The target is a bacterial CGGC domain-containing protein, and the sequence shown may be a single domain of it.

Target sequence: MVKVGIIRCQQTEDTCPGTSCFVARDHGAAHFQPLGETSVVGFVSCGGCSGRRAVQRAQLLARKGAEVIMLSTCMVRGSYGGTMTCPYIGPMREAIERVTGLPIVNGTH

Starting minibinder: GPEEDRRRIARVAERIVARVEAAGRFSVRDFEQAVDEHDVSDAVHERATDRVGDALEERYGEFAFFRLLTQ

This is the structural model for those sequences.
């Protein structure tokens, strides 16, 4: 069973409580499929643009036992009202990978 | 209060800038130690993160917070 930490876009929190991320997890679908059985150790936002706090939050997820960090689909494809990729996602992903040493999955559903 | 919080946050940013000047990088531990050393409360911790990020980007360019942060 793979322990995952999920970081979602804060900009979409008022309209999306993360439902599709957990539906995909429950069905082993989309970006969860290659991971097999998973357990979600935490589900947090990036902390706001520019996402600097996401790195500290990812390290916390790792300390809580996450073996993989998943960046939610809302960060990858749907930030800012669902029309564009988070502009900070490249540097953020690189920093998270470097700080945690964990593999990064680019999407959830 | 608010003025004291601003001074503590500024000192954290100064400490991290100094670490980067000396070592070329900083870590999450460096940041946590600076927060502890300057008595930055949990309530203002996120503001300290933003101030550090702004200070680094002013000196080292776009995305410097992410580029300079290590284990």
């Amino acid at each position: 069973m793979v322990k995952v930490g999920i970081i979602r876009c804060q900009q979409t929190e008022d309209t999306c409580p993360g439902t599709s991320c957990f539906v995909a997890r429950d069905h082993g679908a989309a970006h969860f499929q290659p991971l097999g059985e998973t357990s979600v150790v935490g589900f947090v936002s990036c902390g706001g643009c520019s996402g600097r706090r996401a790195v500290q939050r990812a390290q916390l997820l790792a300390r809580k036992g996450a073996e993989v960090i998943m960046l939610s689909t809302c960060m990858v494809r749907g930030s800012y009202g669902g029309t564009m990729t988070c502009p900070y996602i490249g540097p953020m992903r690189e920093a998270i990978e470097r700080v945690t040493g964990l593999p990064i999955v680019n999407g959830t559903h | 209060g608010p003025e004291e919080d601003r001074r503590r946050i500024a000192r954290v940013a100064e400490r991290i800038v100094a670490r980067v000047e000396a070592a070329g990088r900083f870590s999450v531990r460096d940041f946590e130690q600076a927060v502890d050393e300057h008595d930055v409360s949990d309530a203002v911790h996120e503001r300290a993160t933003d101030r550090v990020g702004d200070a680094l980007e002013e000196r080292y360019g776009e995305f410097a917070f992410f580029r300079l942060l290590t284990q």

Every structure and binding effect described here comes from computation, not from measurement.

The first step is F31I/F66D. Binder F31 rests against target Q56, while binder F66 lies among target G51, R52, V55, P91, M92 and A95, with a backbone hydrogen bond to R98. The pair is predicted to be severely damaging, and the binder can no longer be placed reliably. Aspartate is costly to bury among mostly nonpolar groups, which makes F66D a plausible cause, although F31I may contribute.

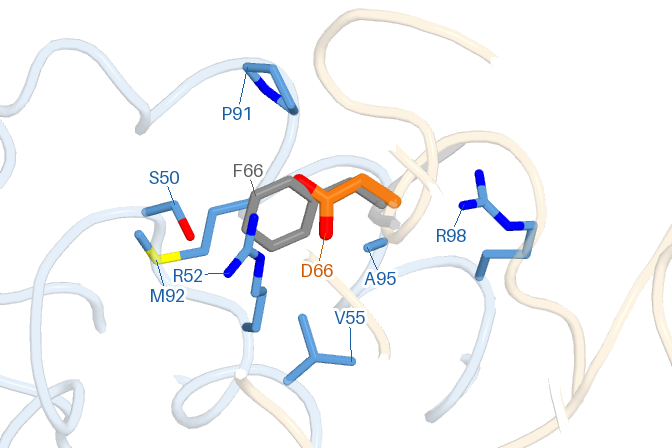
Binder edit F66D near target R52, V55, P91, M92 and A95, with the old side chain gray, the new one orange and target residues blue. Each close-up shows one of several predicted models, with close polar atoms joined by dashes; the text follows the consensus of the predictions, so the two can differ.

Next, F65Q replaces a binder ring that leans on target R52. Predicted affinity decreases sharply, and no dependable binding arrangement emerges. An aromatic face can cover an arginine's aliphatic stem and attract its charged tip, a service that flexible, polar glutamine probably cannot provide.

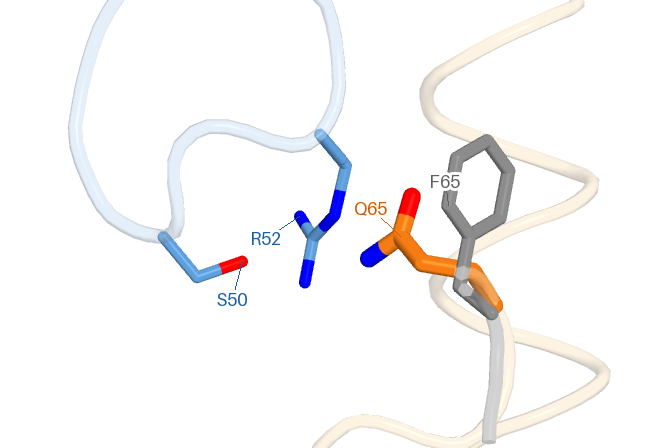
Binder edit F65Q with target S50 and R52.

F66L/Q71M changes the binder ring lying by target V55, P91 and M92, along with the terminal glutamine that touches target V99. The result is a predicted loss, with the binder's position uncertain. Leucine stays hydrophobic but may lack the breadth to fill this site; the share due to Q71M is unknown.

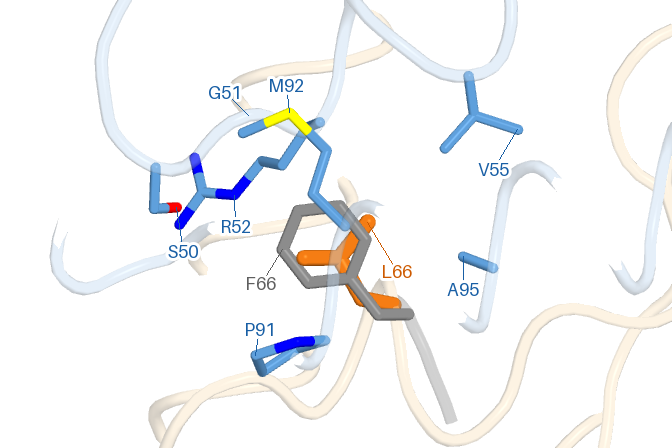
Binder edit F66L among target G51, R52, V55, P91, M92 and A95.

T70W enlarges a binder loop residue that only grazes target R98 and V99. It is predicted to be tolerated, and the starting sequence remains the working design. The tryptophan settles against target R98, while binder E46 loses its salt bridge to target R57. Added contact at the rim does not necessarily improve the whole interface.

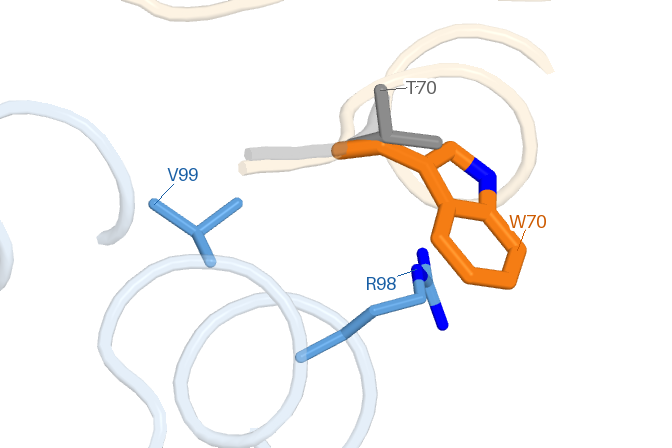
Binder edit T70W beside target R98 and V99.

In E46L/F66A, the binder gives up a glutamate that forms salt bridges with target R53 and R57, and the ring that sits by target V55, P91 and M92. A large loss is predicted, and the complex has no trustworthy arrangement. Leucine cannot pair with arginine, and alanine would leave the ring's space mostly empty, so either edit could be responsible.

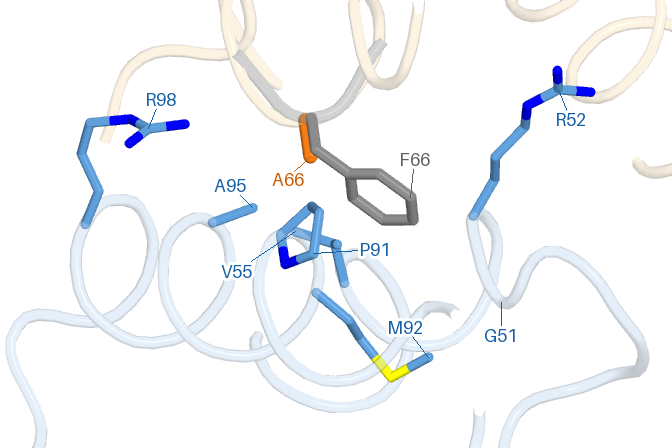
Binder edit F66A, laid onto the earlier design's pose, with target R52, V55, P91, M92 and A95.

H45S shrinks a residue on the binder's third helix that makes only glancing contact with target Q56. Predicted affinity increases greatly, and this variant becomes the working design. The serine hydrogen-bonds to target Q56, and neighboring binder E46 now also lies against target R57. A short hydroxyl side chain seems to suit the spacing here better than a histidine ring.

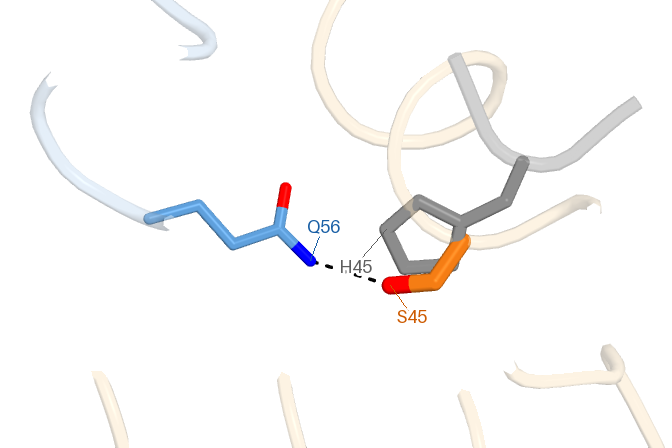
Binder edit H45S beside target Q56.

D50R reverses the charge of a binder residue that forms a salt bridge with target R53 and a backbone hydrogen bond with target R52. The edit is predicted to be very damaging, leaving the binding geometry unresolved. The likely reason is electrostatic: an attraction is replaced by a positive charge facing the target's arginines.

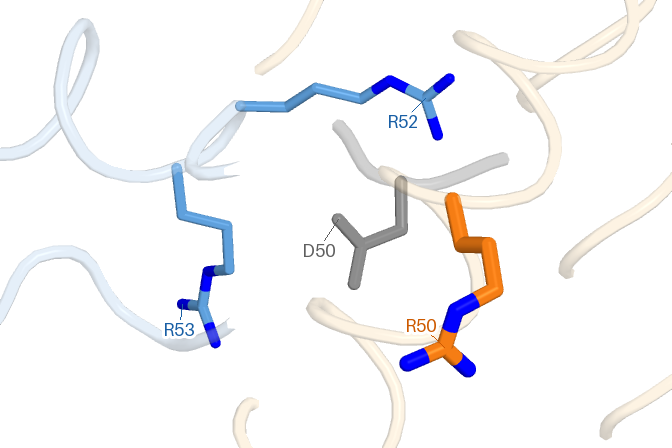
Binder edit D50R with target R52 and R53.

The following step, R47W, alters a binder residue at the fringe of target R53. Predicted affinity decreases. Tryptophan hardly reaches that arginine either, and binder E46 loses its close packing with target R57. The neighbor may be disturbed, but the contacts offer no firm explanation.

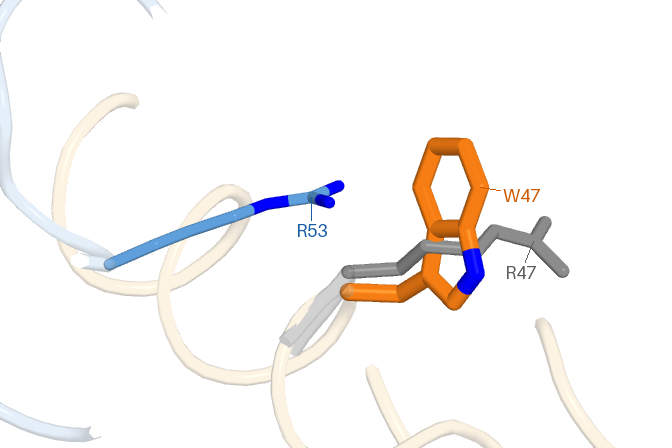
Binder edit R47W near target R53.

S45L exchanges the binder serine that hydrogen-bonds to target Q56 for a larger, nonpolar residue. This brings a predicted loss. Leucine only brushes target Q56, and the packing between binder E46 and target R57 disappears. Both features that arrived with serine are gone, supporting the idea that its small size and hydroxyl matter.

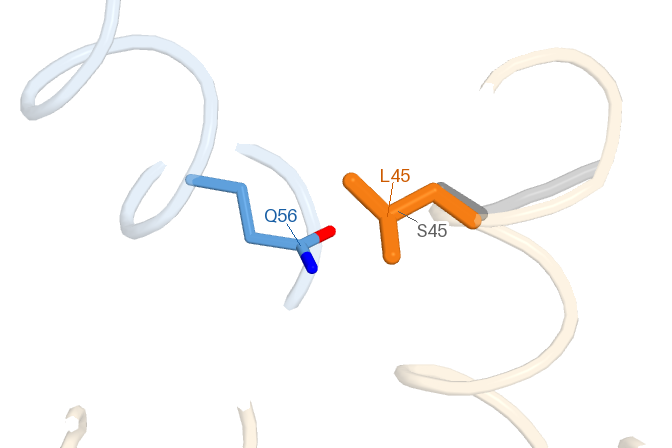
Binder edit S45L beside target Q56.

D50M puts an uncharged side chain in place of the binder aspartate paired with target R53. Predicted affinity falls steeply, and the binder finds no convincing position. Methionine brings no repelling charge, so simply avoiding a cation here is not enough. Losing the carboxylate, perhaps along with adding nonpolar bulk, appears costly in itself.

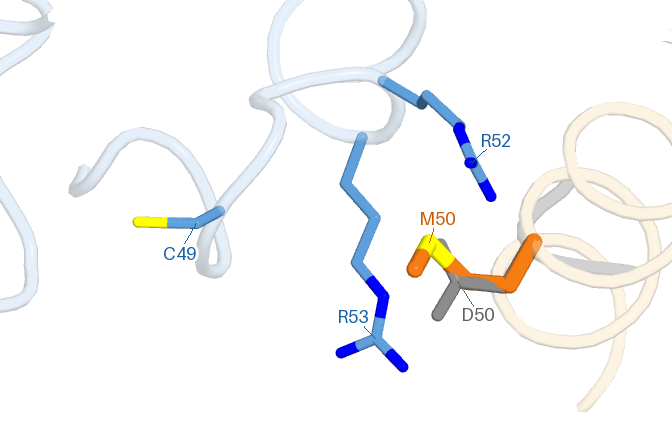
Binder edit D50M with target C49, R52 and R53.

On the binder's second helix, V28L lengthens a residue that touches target Q59 and V99. Predicted affinity is essentially unchanged, and the edit is not kept. Leucine reaches target V55 and Q56 as well, but binder S45 loses its hydrogen bond to Q56 and binder E46 its packing with target R57. These changes may offset one another.

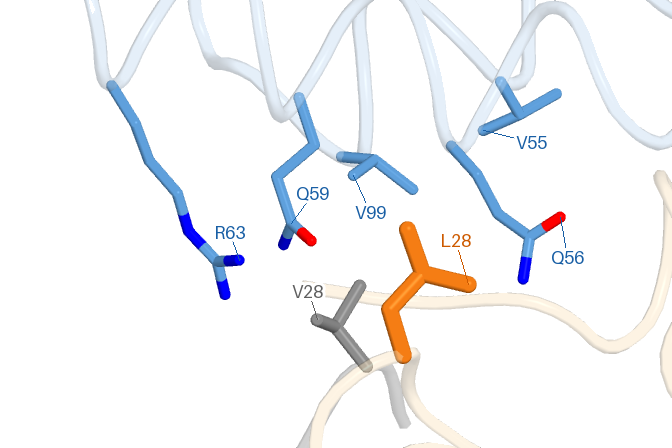
Binder edit V28L with target V55, Q56, Q59, R63 and V99.

E57D shortens a binder side chain that forms a salt bridge with target R52. It is predicted to be advantageous and joins H45S in the working design. Aspartate keeps the bridge, and the backbone hydrogen bond to target R52 now involves binder G53 instead of D50. The shorter acid may hold the arginine more snugly against the helix, with less flexibility to lose on binding.

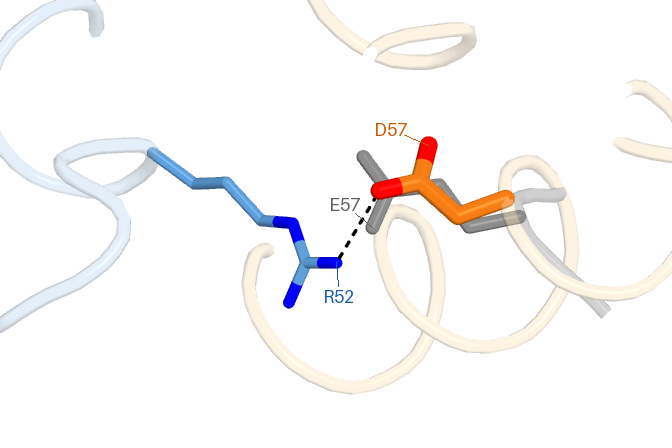
Binder edit E57D beside target R52.

D50E/F65Y makes conservative changes to the binder acid paired with target R53 and the binder ring resting on target R52. Together they are predicted to be tolerated, without displacing the working design. Glutamate bridges to both arginines and hydrogen-bonds to target S50, while tyrosine stays against R52. Elsewhere, binder F31 and T49 gain contacts, but the links from binder S45 to target Q56 and from binder V28 to target V99 are lost. Preserving both charge and aromatic character probably explains the tolerance.

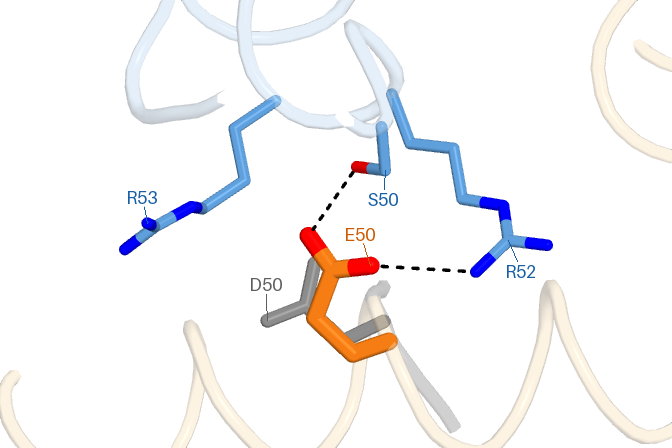
Binder edit D50E with target S50, R52 and R53.

D50S/L69F changes the same binder aspartate, plus a loop leucine that touches target V55 and V99 and makes a backbone hydrogen bond to R98. The combination gives a predicted loss. Serine scarcely contacts target R52 and R53, whereas phenylalanine keeps the leucine's partners and adds target Q56. Binder S45 and V28 again lose their links to target Q56 and V99. The missing negative charge fits the other results at binder position 50, though crowding by the new ring could also count.

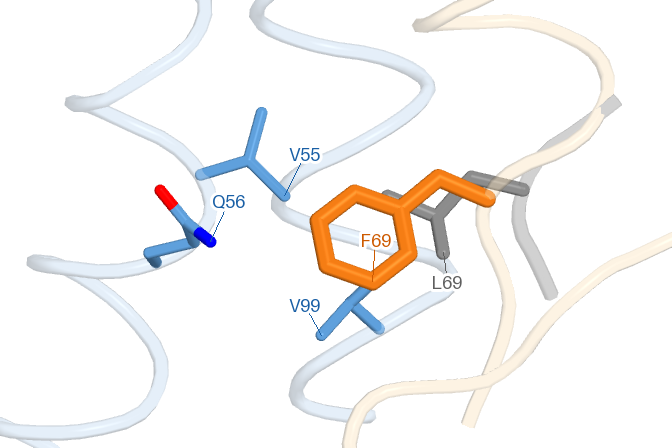
Binder edit L69F with target V55, Q56 and V99.

E46R/L69R puts arginine in place of the binder glutamate bridging target R53 and R57, and of the binder leucine by target V55 and V99. A large predicted loss follows. The binder shifts: its R46 still touches target R53 but has no salt bridges, and its R69 leaves target V99 and hydrogen-bonds to Q59. Binder S45 and T49 both lose their hydrogen bonds to target Q56. Charge repulsion and poorer hydrophobic cover are both plausible causes.

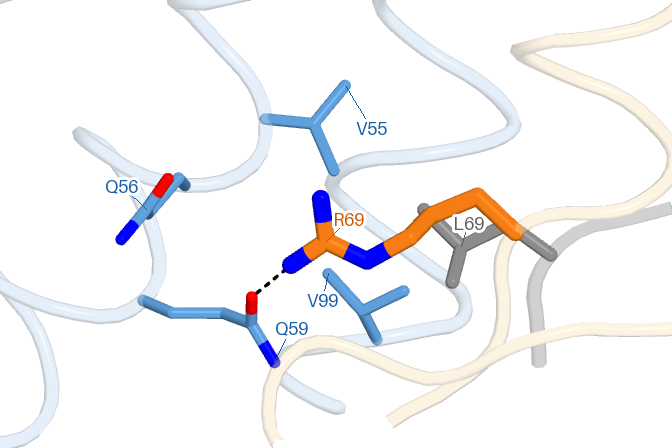
Binder edit L69R with target V55, Q56, Q59 and V99.

S45R/T49W enlarges two binder residues that hydrogen-bond to target Q56, of which T49 also touches target R52. Predicted affinity decreases greatly. The arginine makes little contact with Q56, while the tryptophan lies against target R52, V55 and Q56 and hydrogen-bonds to the R52 backbone. Neither keeps its bond to Q56, suggesting that bulk is a poor substitute for small hydroxyl groups here, although the edits cannot be judged separately.

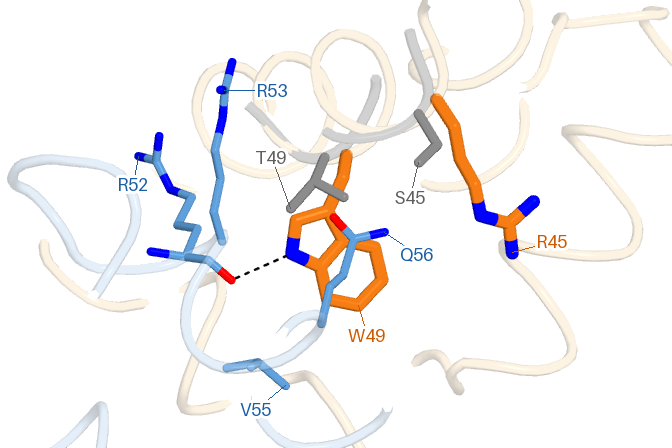
Binder edits T49W and S45R with target R52, R53, V55 and Q56.

E46K, made alone, reverses the binder charge that pairs with target R53 and R57. It is predicted to be highly damaging, and no credible complex is obtained. Lysine would face like charges where glutamate found partners. Because this edit is isolated, it strengthens the inference that losing the acid contributed to the predicted losses with E46L and E46R.

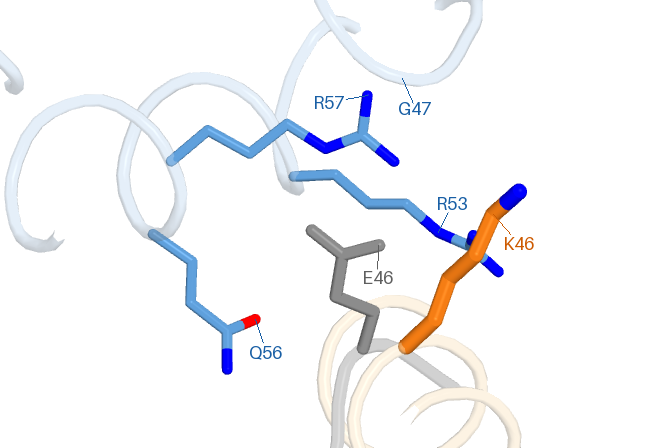
Binder edit E46K, laid onto the earlier design's pose, with target G47, R53, Q56 and R57.

V28M/F63L changes the binder valine next to target Q59 and V99, and the binder loop phenylalanine against target Y88 and P91. The pair yields a predicted gain and enters the working design. Methionine adds contact with target V55, while leucine keeps Y88 and releases P91. Binder D50 regains its backbone hydrogen bond to target R52, and binder F66 and Q71 pick up target S50 and R98, respectively. Flexible methionine may reach the nonpolar patch without upsetting the bonds around target Q56, but the benefit could equally come from F63L.

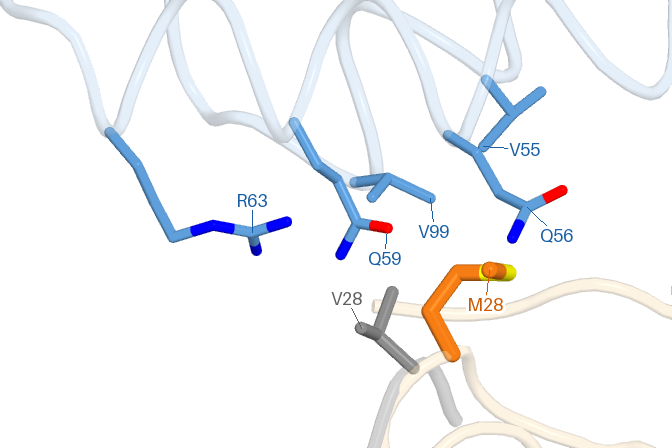
Binder edit V28M with target V55, Q56, Q59, R63 and V99.

The best design overall carries V28M/H45S/E57D/F63L. Its modelled interface is confident, and it shows a large predicted gain over the start.

Final minibinder: GPEEDRRRIARVAERIVARVEAAGRFSMRDFEQAVDEHDVSDAVSERATDRVGDALDERYGELAFFRLLTQ

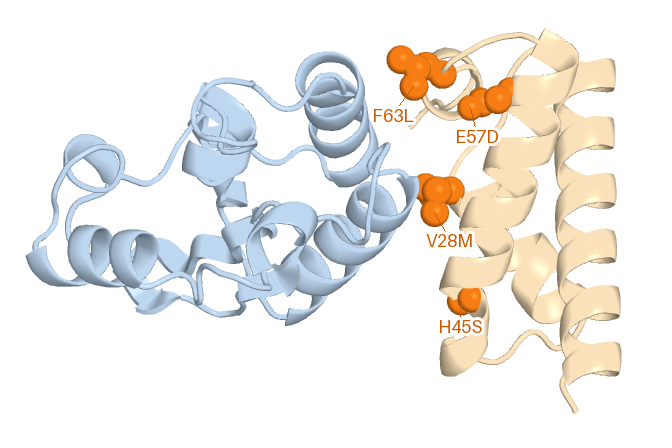
The whole final complex, with the target pale blue, the binder pale orange and the side chains that differ from the start as orange spheres.

The predictions favor a binder that answers the target's arginines with acids. Binder E46 pairs with target R53 and R57, and binder position 50 with R53, where glutamate is also tolerated alongside F65Y. Binder D54 and D57 engage target R52, with aspartate preferred to glutamate at 57. Binder E32 also pairs with target R63, though no step tests it. Near target Q56, small hydroxyl side chains are favored: serine at binder position 45 and, on less direct evidence, threonine at 49.

The rest of the modelled interface depends largely on nonpolar fit. Binder position 65 favors an aromatic ring against target R52, and F66 appears best kept in its site by target P91, M92 and A95. Binder M28 and L69 cover target V55 and V99, while leucine suffices at binder position 63 against target Y88 in the company of M28.

The predictions argue against positive or uncharged residues at binder positions 46 and 50, bulky ones at 45, and loss of the rings at 65 and 66. Tryptophan at the peripheral binder positions 47 and 70 brings no predicted benefit: complementary charge and a close fit appear to matter more to this target than added bulk.